Design review of a minibinder against a jacalin-type lectin domain

The binder covered a patch of β-strands and adjoining loops on its target, a jacalin-type lectin domain-containing protein from Laurasiatheria. One strand there offered its backbone for pairing, beside a surface of aromatic and aliphatic side chains. All structures and binding outcomes described here came from computation, and none was measured.

Target sequence: MLLWLTFALLWSPTCWAQQVYGPGGGTYFSTSRDFQNNITGIRVFIGPLGLIKSVQVRYGSSWSEKYGAPGGTLQEIILQQEEHIIGIYGSYRSFLRYLVIYTDRGYSYPFGKDVGNTFIVFPDESDKVLTRVYGHYRPLGITSIGFEWDYPSF

Starting binder, 63 residues: VSIDFDNPEKSDVSEESLAGQSKNVLRIILSVLQKELKGKGVTSEQKKMYKKLIKMVKKALKQ

In the starting model, binder residues V1, I3 and F5 made backbone hydrogen bonds with target F122, I120 and T118, respectively. The binder's second helix laid V25, I28, I29 and V32 across target F122, Y102, I120 and Y89. Further along that helix, K35 and E36 made polar contacts with target Y89, D114 and T118. This design served as the first lead.

The variant F5W/D6T decreased predicted affinity. In the loop after the binder's first strand, F5 had rested against target T118 and F119, and D6 against target N117. The variant could not be placed reliably, so its contacts were unknown. The larger tryptophan ring may have fitted poorly, but its effect could not be separated from that of the threonine.

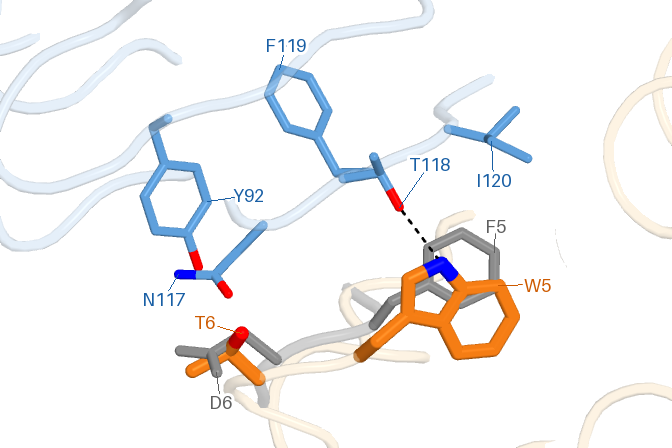
F5W/D6T near target N117, T118 and F119, with old side chains in gray, new ones in orange and target residues in blue. Throughout, dashed lines are the polar contacts of just the one model drawn; the discussion ignores those that don't recur across predictions.

Q21M/E36Y was also predicted to impair binding. Binder Q21, in a loop, had hydrogen-bonded to the backbone of target P123, and E36 to target T118. No dependable binding mode emerged. Methionine cannot donate glutamine's hydrogen bond, and tyrosine is bulkier and less flexible than glutamate, so either mutation could have been responsible.

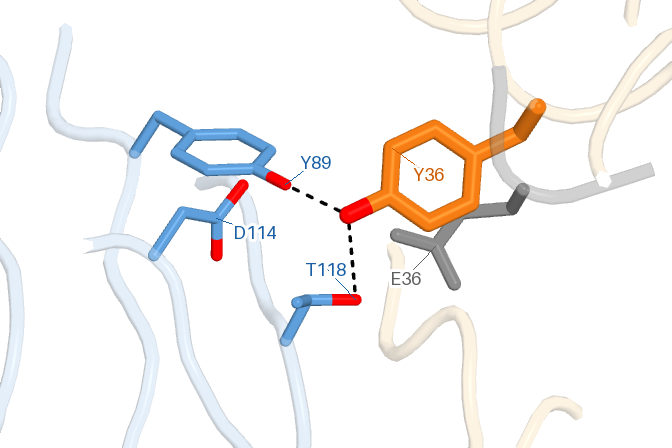
E36Y beside target Y89, D114 and T118.

With F5Y alone, the modelled interface deteriorated sharply. The mutation added only a hydroxyl to the ring that had lain against target T118 and F119, yet the binder's placement became uncertain. This suggested that the site had little room at the ring tip, or no partner for a buried polar group.

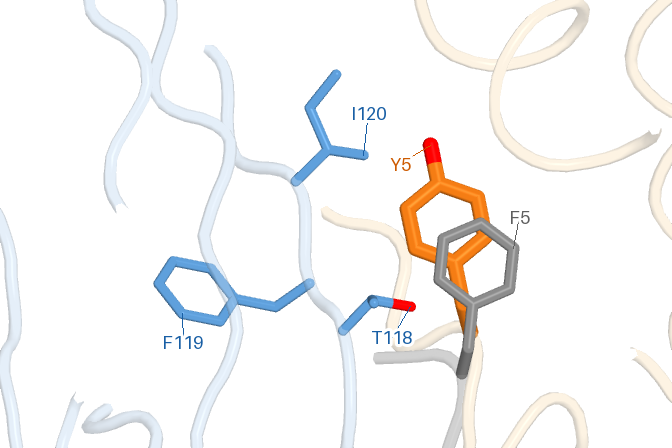
F5Y with target T118, F119 and I120.

V1L greatly increased predicted affinity and became the current lead. At the start of the binder's strand, leucine kept valine's backbone hydrogen bond to target F122. Elsewhere, binder D6 gained a hydrogen bond to the backbone of target T118, while binder I29 lost contact with target I120. A longer nonpolar side chain may have helped seat the strand, but the contacts did not explain so large a gain.

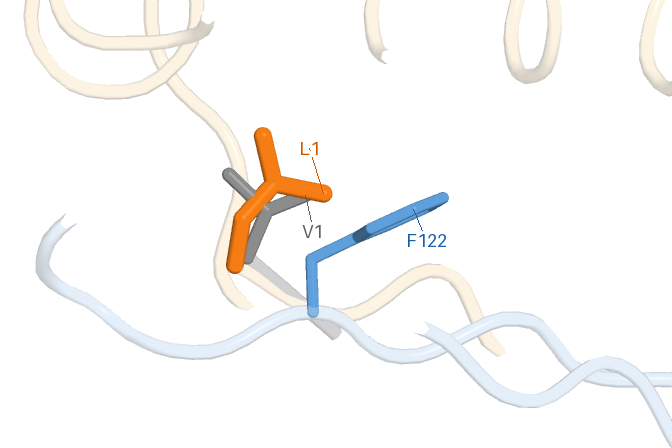
V1L next to target F122.

V25A, in the second helix, left predicted affinity essentially unchanged and was not adopted. Alanine touched target F122 as valine had. Binder L1, D4 and I29 picked up packing contacts, while D6 and E36 lost hydrogen bonds to target T118 and Y89, respectively. Valine's extra bulk appeared dispensable.

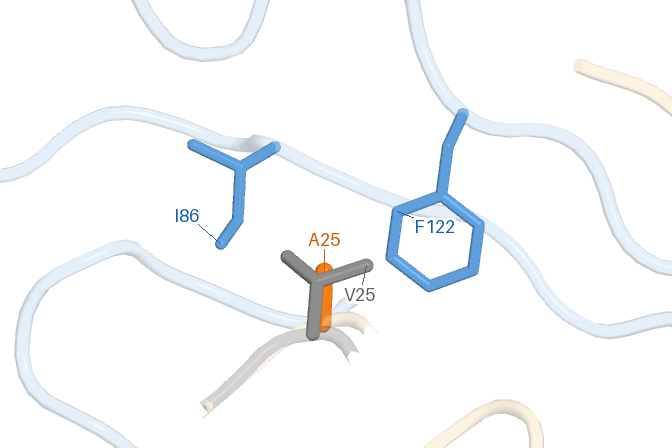
V25A with target I86 and F122.

The predicted effect of V25T/I28A was strongly negative. Both helix residues had lain against target F122, with I28 also reaching Y102, and the variant had no trustworthy docked structure. Threonine introduced a hydroxyl beside an aromatic surface, and alanine removed most of a large nonpolar side chain. Either could have undermined the helix's hydrophobic face.

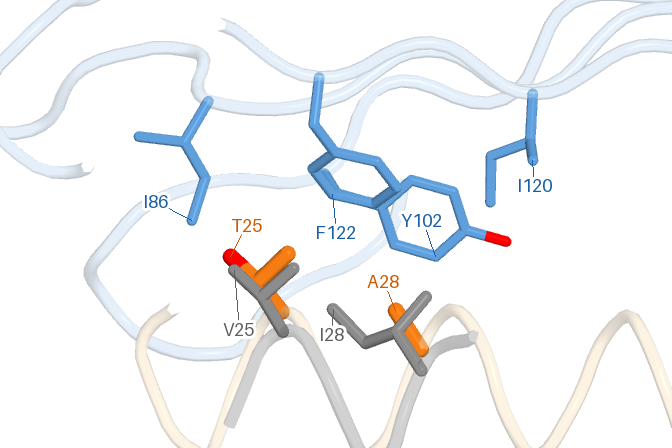
V25T/I28A among target I86, Y102, I120 and F122.

S2A/I29L improved the modelled interface, and both mutations were carried forward. Binder A2 kept the strand's contact with target V121, L29 kept the helix's contact with target F122, and L1 now also leaned on F122. Binder E36 stopped packing against target T118. A better nonpolar fit around F122 was plausible, although neither mutation was tested alone.

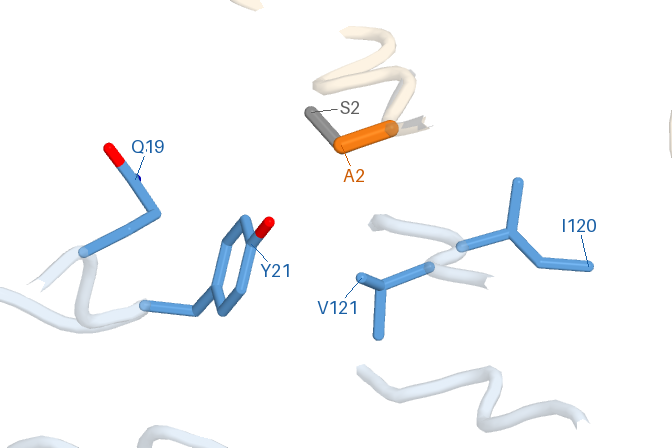
S2A near target Q19, Y21, I120 and V121.

D4S was predicted to improve binding and joined the current lead. This strand position only grazed the target, near Y92, T118 and F119 as aspartate and near Y21, T118 and F119 as serine. Binder D6 lost its hydrogen bond to target T118. Removing a charge at the interface edge may have helped, but the contacts offered no clear explanation.

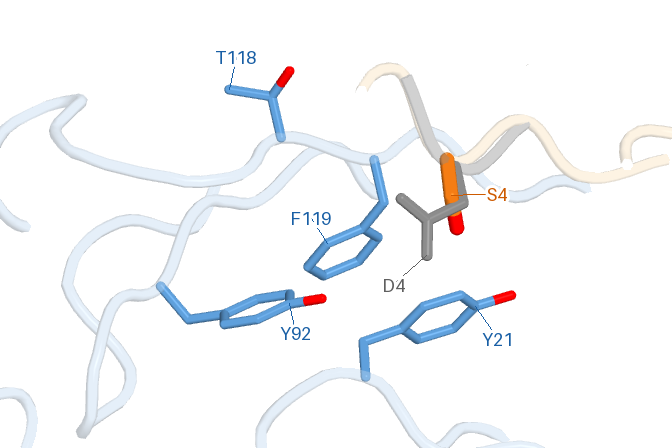
D4S with target Y21, Y92, T118 and F119.

Predicted affinity increased with G20K/E36K, and the pair was kept. Position 20, in the binder's first helix, only brushed target S126 before and after. K36 hydrogen-bonded to target Y89 and T118, as glutamate had in the preceding lead, since hydroxyl groups can partner either charge. Binder F5 gained contact with target Y89, I28 reached target I86, and D6 recovered its bond to target T118. In exchange, binder A2 lost its packing with target V121, and K35 lost both its packing with target Y89 and its salt bridge to D114. That salt bridge therefore seemed inessential, though the gain could not be assigned to either lysine.

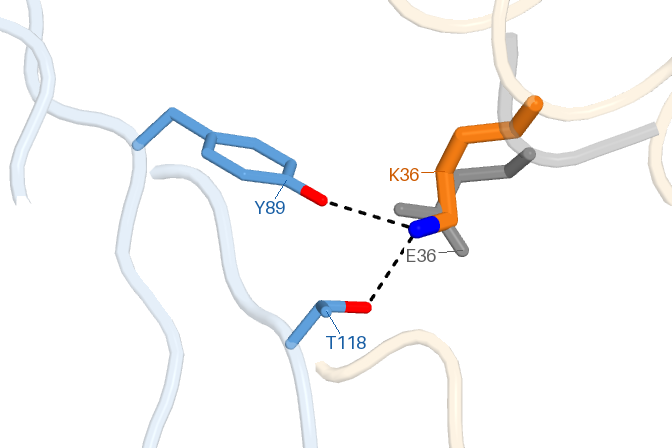
E36K beside target Y89 and T118.

K59R had a neutral predicted effect, and the current lead stood. Neither lysine nor arginine made lasting contact with the target from this site in the third helix, consistent with a charge-preserving swap away from the interface.

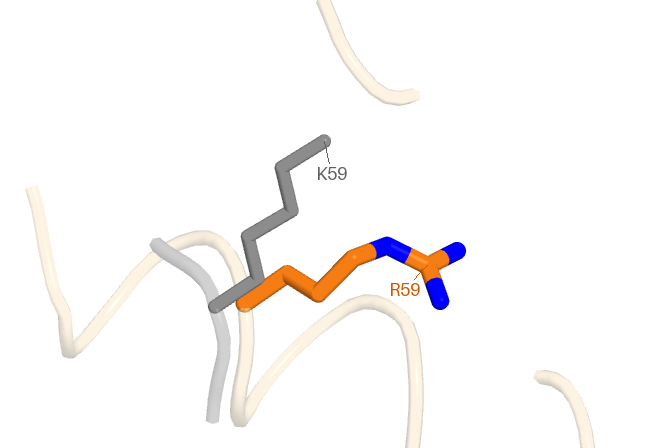
K59R, with no target residue close enough to be drawn.

S22H caused a large decrease in predicted affinity. The serine, in the loop before the binder's second helix, had only skimmed target S126. Histidine instead settled against target I86, and the binder shifted. Its I28 lost target I86 and F122, and its V32 lost target I120. The new contact apparently came at the cost of the helix's central packing.

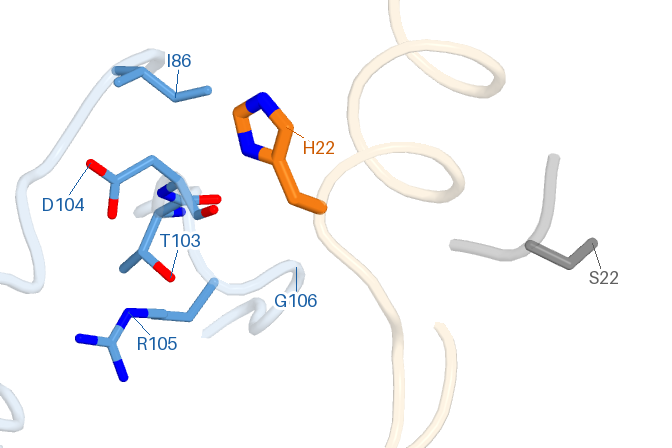
S22H near target I86, T103, D104 and G106, with the old binder laid onto the new pose.

F5L/S22L was predicted to impair binding severely. Binder F5 had been touching target Y89, T118, F119 and I120, whereas S22 lay at the margin, and the variant's position could not be established. Leucine may have failed to replace the flat ring at position 5, or it may have been too bulky at position 22, as histidine perhaps was.

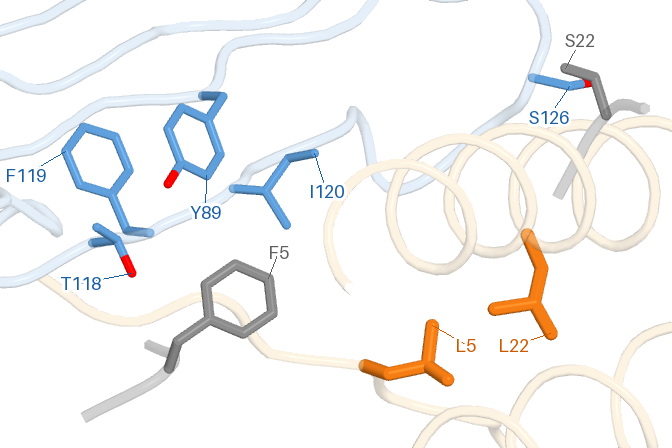
F5L/S22L laid onto the earlier design's pose, with target Y89, T118, F119, I120 and S126.

N24L/V25A/K51R had a positive predicted effect and became the current lead. In the second helix, N24 had scarcely reached target I86 and D104, whereas leucine packed against both and against G106. A25 kept contact with target F122, and position 51, in the third helix, stayed off the interface. Binder Q21 regained its hydrogen bond to target P123 and L29 reached target I120, while F5 lost target Y89 and I28 lost target I86. Leucine's added coverage was the likeliest contributor, given that V25A had been neutral earlier, but N24L was never isolated.

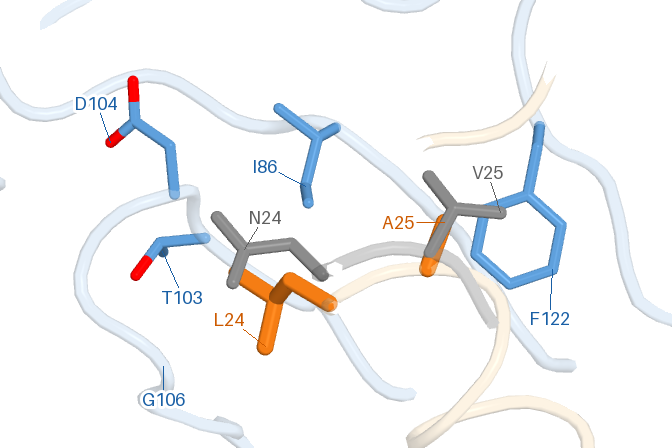
N24L/V25A with target I86, D104, G106 and F122.

The modelled interface deteriorated with Q21H, which was set aside. Histidine preserved the loop's hydrogen bond to the backbone of target P123, and binder F5 even regained target Y89. The contacts thus did not account for the loss, although a rigid ring might make that bond with poorer geometry than glutamine.

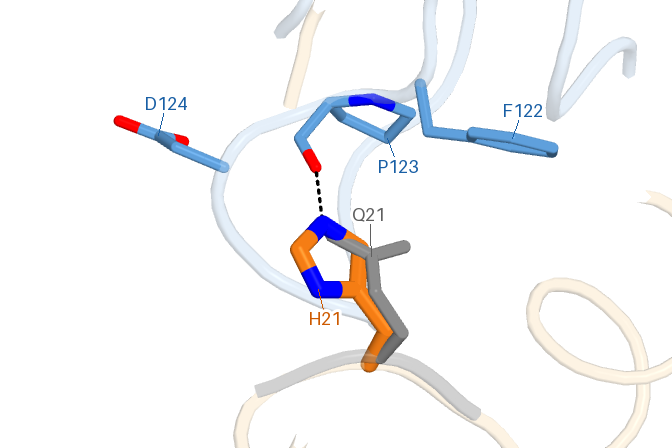
Q21H beside target F122, P123 and D124.

A2R/I3L/L24K made no appreciable difference to predicted affinity, so the current lead was retained. Arginine reached target Q19 from a strand position where alanine had made only glancing contacts. L3 preserved both the backbone bond and the packing with target I120. K24 gave up target I86 and G106 but stayed against D104 and hydrogen-bonded to its backbone. Binder I28 and K36 also gained packing with target I86 and T118, respectively. Gains and losses may have cancelled.

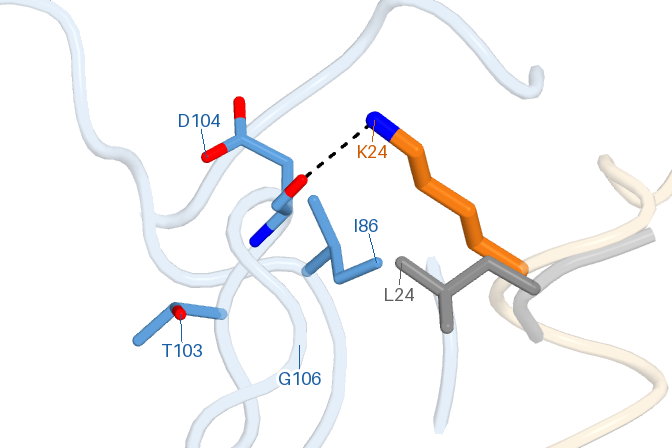
L24K near target I86, T103, D104 and G106.

With I3G/F5W/S22N, predicted affinity decreased steeply. Glycine kept the strand's backbone bond to target I120 but had no side chain to pack there. W5 still touched target I120, yet lost the backbone bond to T118 and the packing with T118 and F119. Binder N22 settled against target S126, A2 met target V121, and D6 traded contact with target N117 for more with T118. These additions apparently could not offset the weakened strand pairing and packing, though each mutation's share remained unknown.

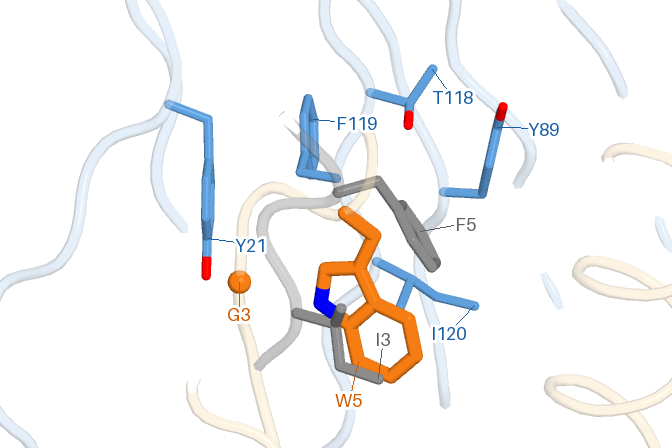
I3G/F5W with target Y21, Y89, T118, F119 and I120.

The best design overall was V1L/S2A/D4S/G20K/N24L/V25A/I29L/E36K/K51R, whose modelled interface was confidently placed and greatly improved over the start.

Final sequence: LAISFDNPEKSDVSEESLAKQSKLALRILLSVLQKKLKGKGVTSEQKKMYRKLIKMVKKALKQ

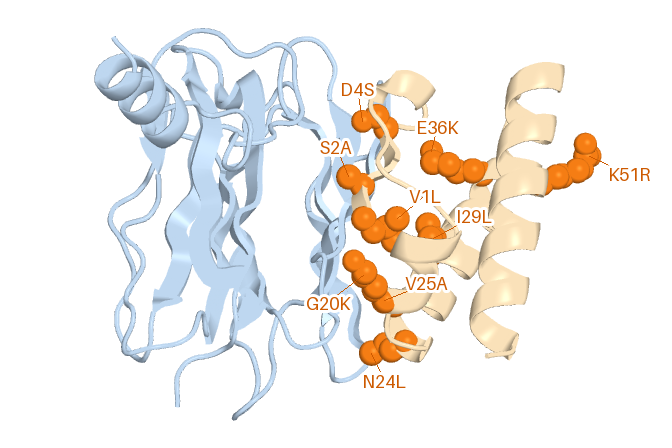
The whole final complex, with the target in pale blue, the binder in pale orange and side chains that differ from the start as orange spheres.

Against this target, the predictions favored backbone pairing from binder positions 1, 3 and 5 to target F122, I120 and T118, reinforced by nonpolar side chains. That meant leucine at 1, isoleucine or possibly leucine at 3, and phenylalanine at 5. Between them, the best design carried small residues at 2 and 4. The predictions also favored a hydrophobic helix face, with binder I28, L29 and V32 covering target Y102, F122, I120 and Y89. Alanine sufficed at binder position 25, and leucine at 24 extended the face to target I86, although lysine was tolerated there alongside other mutations. The favored polar anchors were binder Q21 against the backbone of target P123, and a flexible hydrogen-bonding residue such as lysine at 36 against target Y89 and T118.

The predictions argued against replacing binder F5 or Q21, enlarging S22, or combining a polar residue at 25 with a small one at 28. They also disfavored contacts at the rim that came at the expense of the paired strand or the helix's central packing.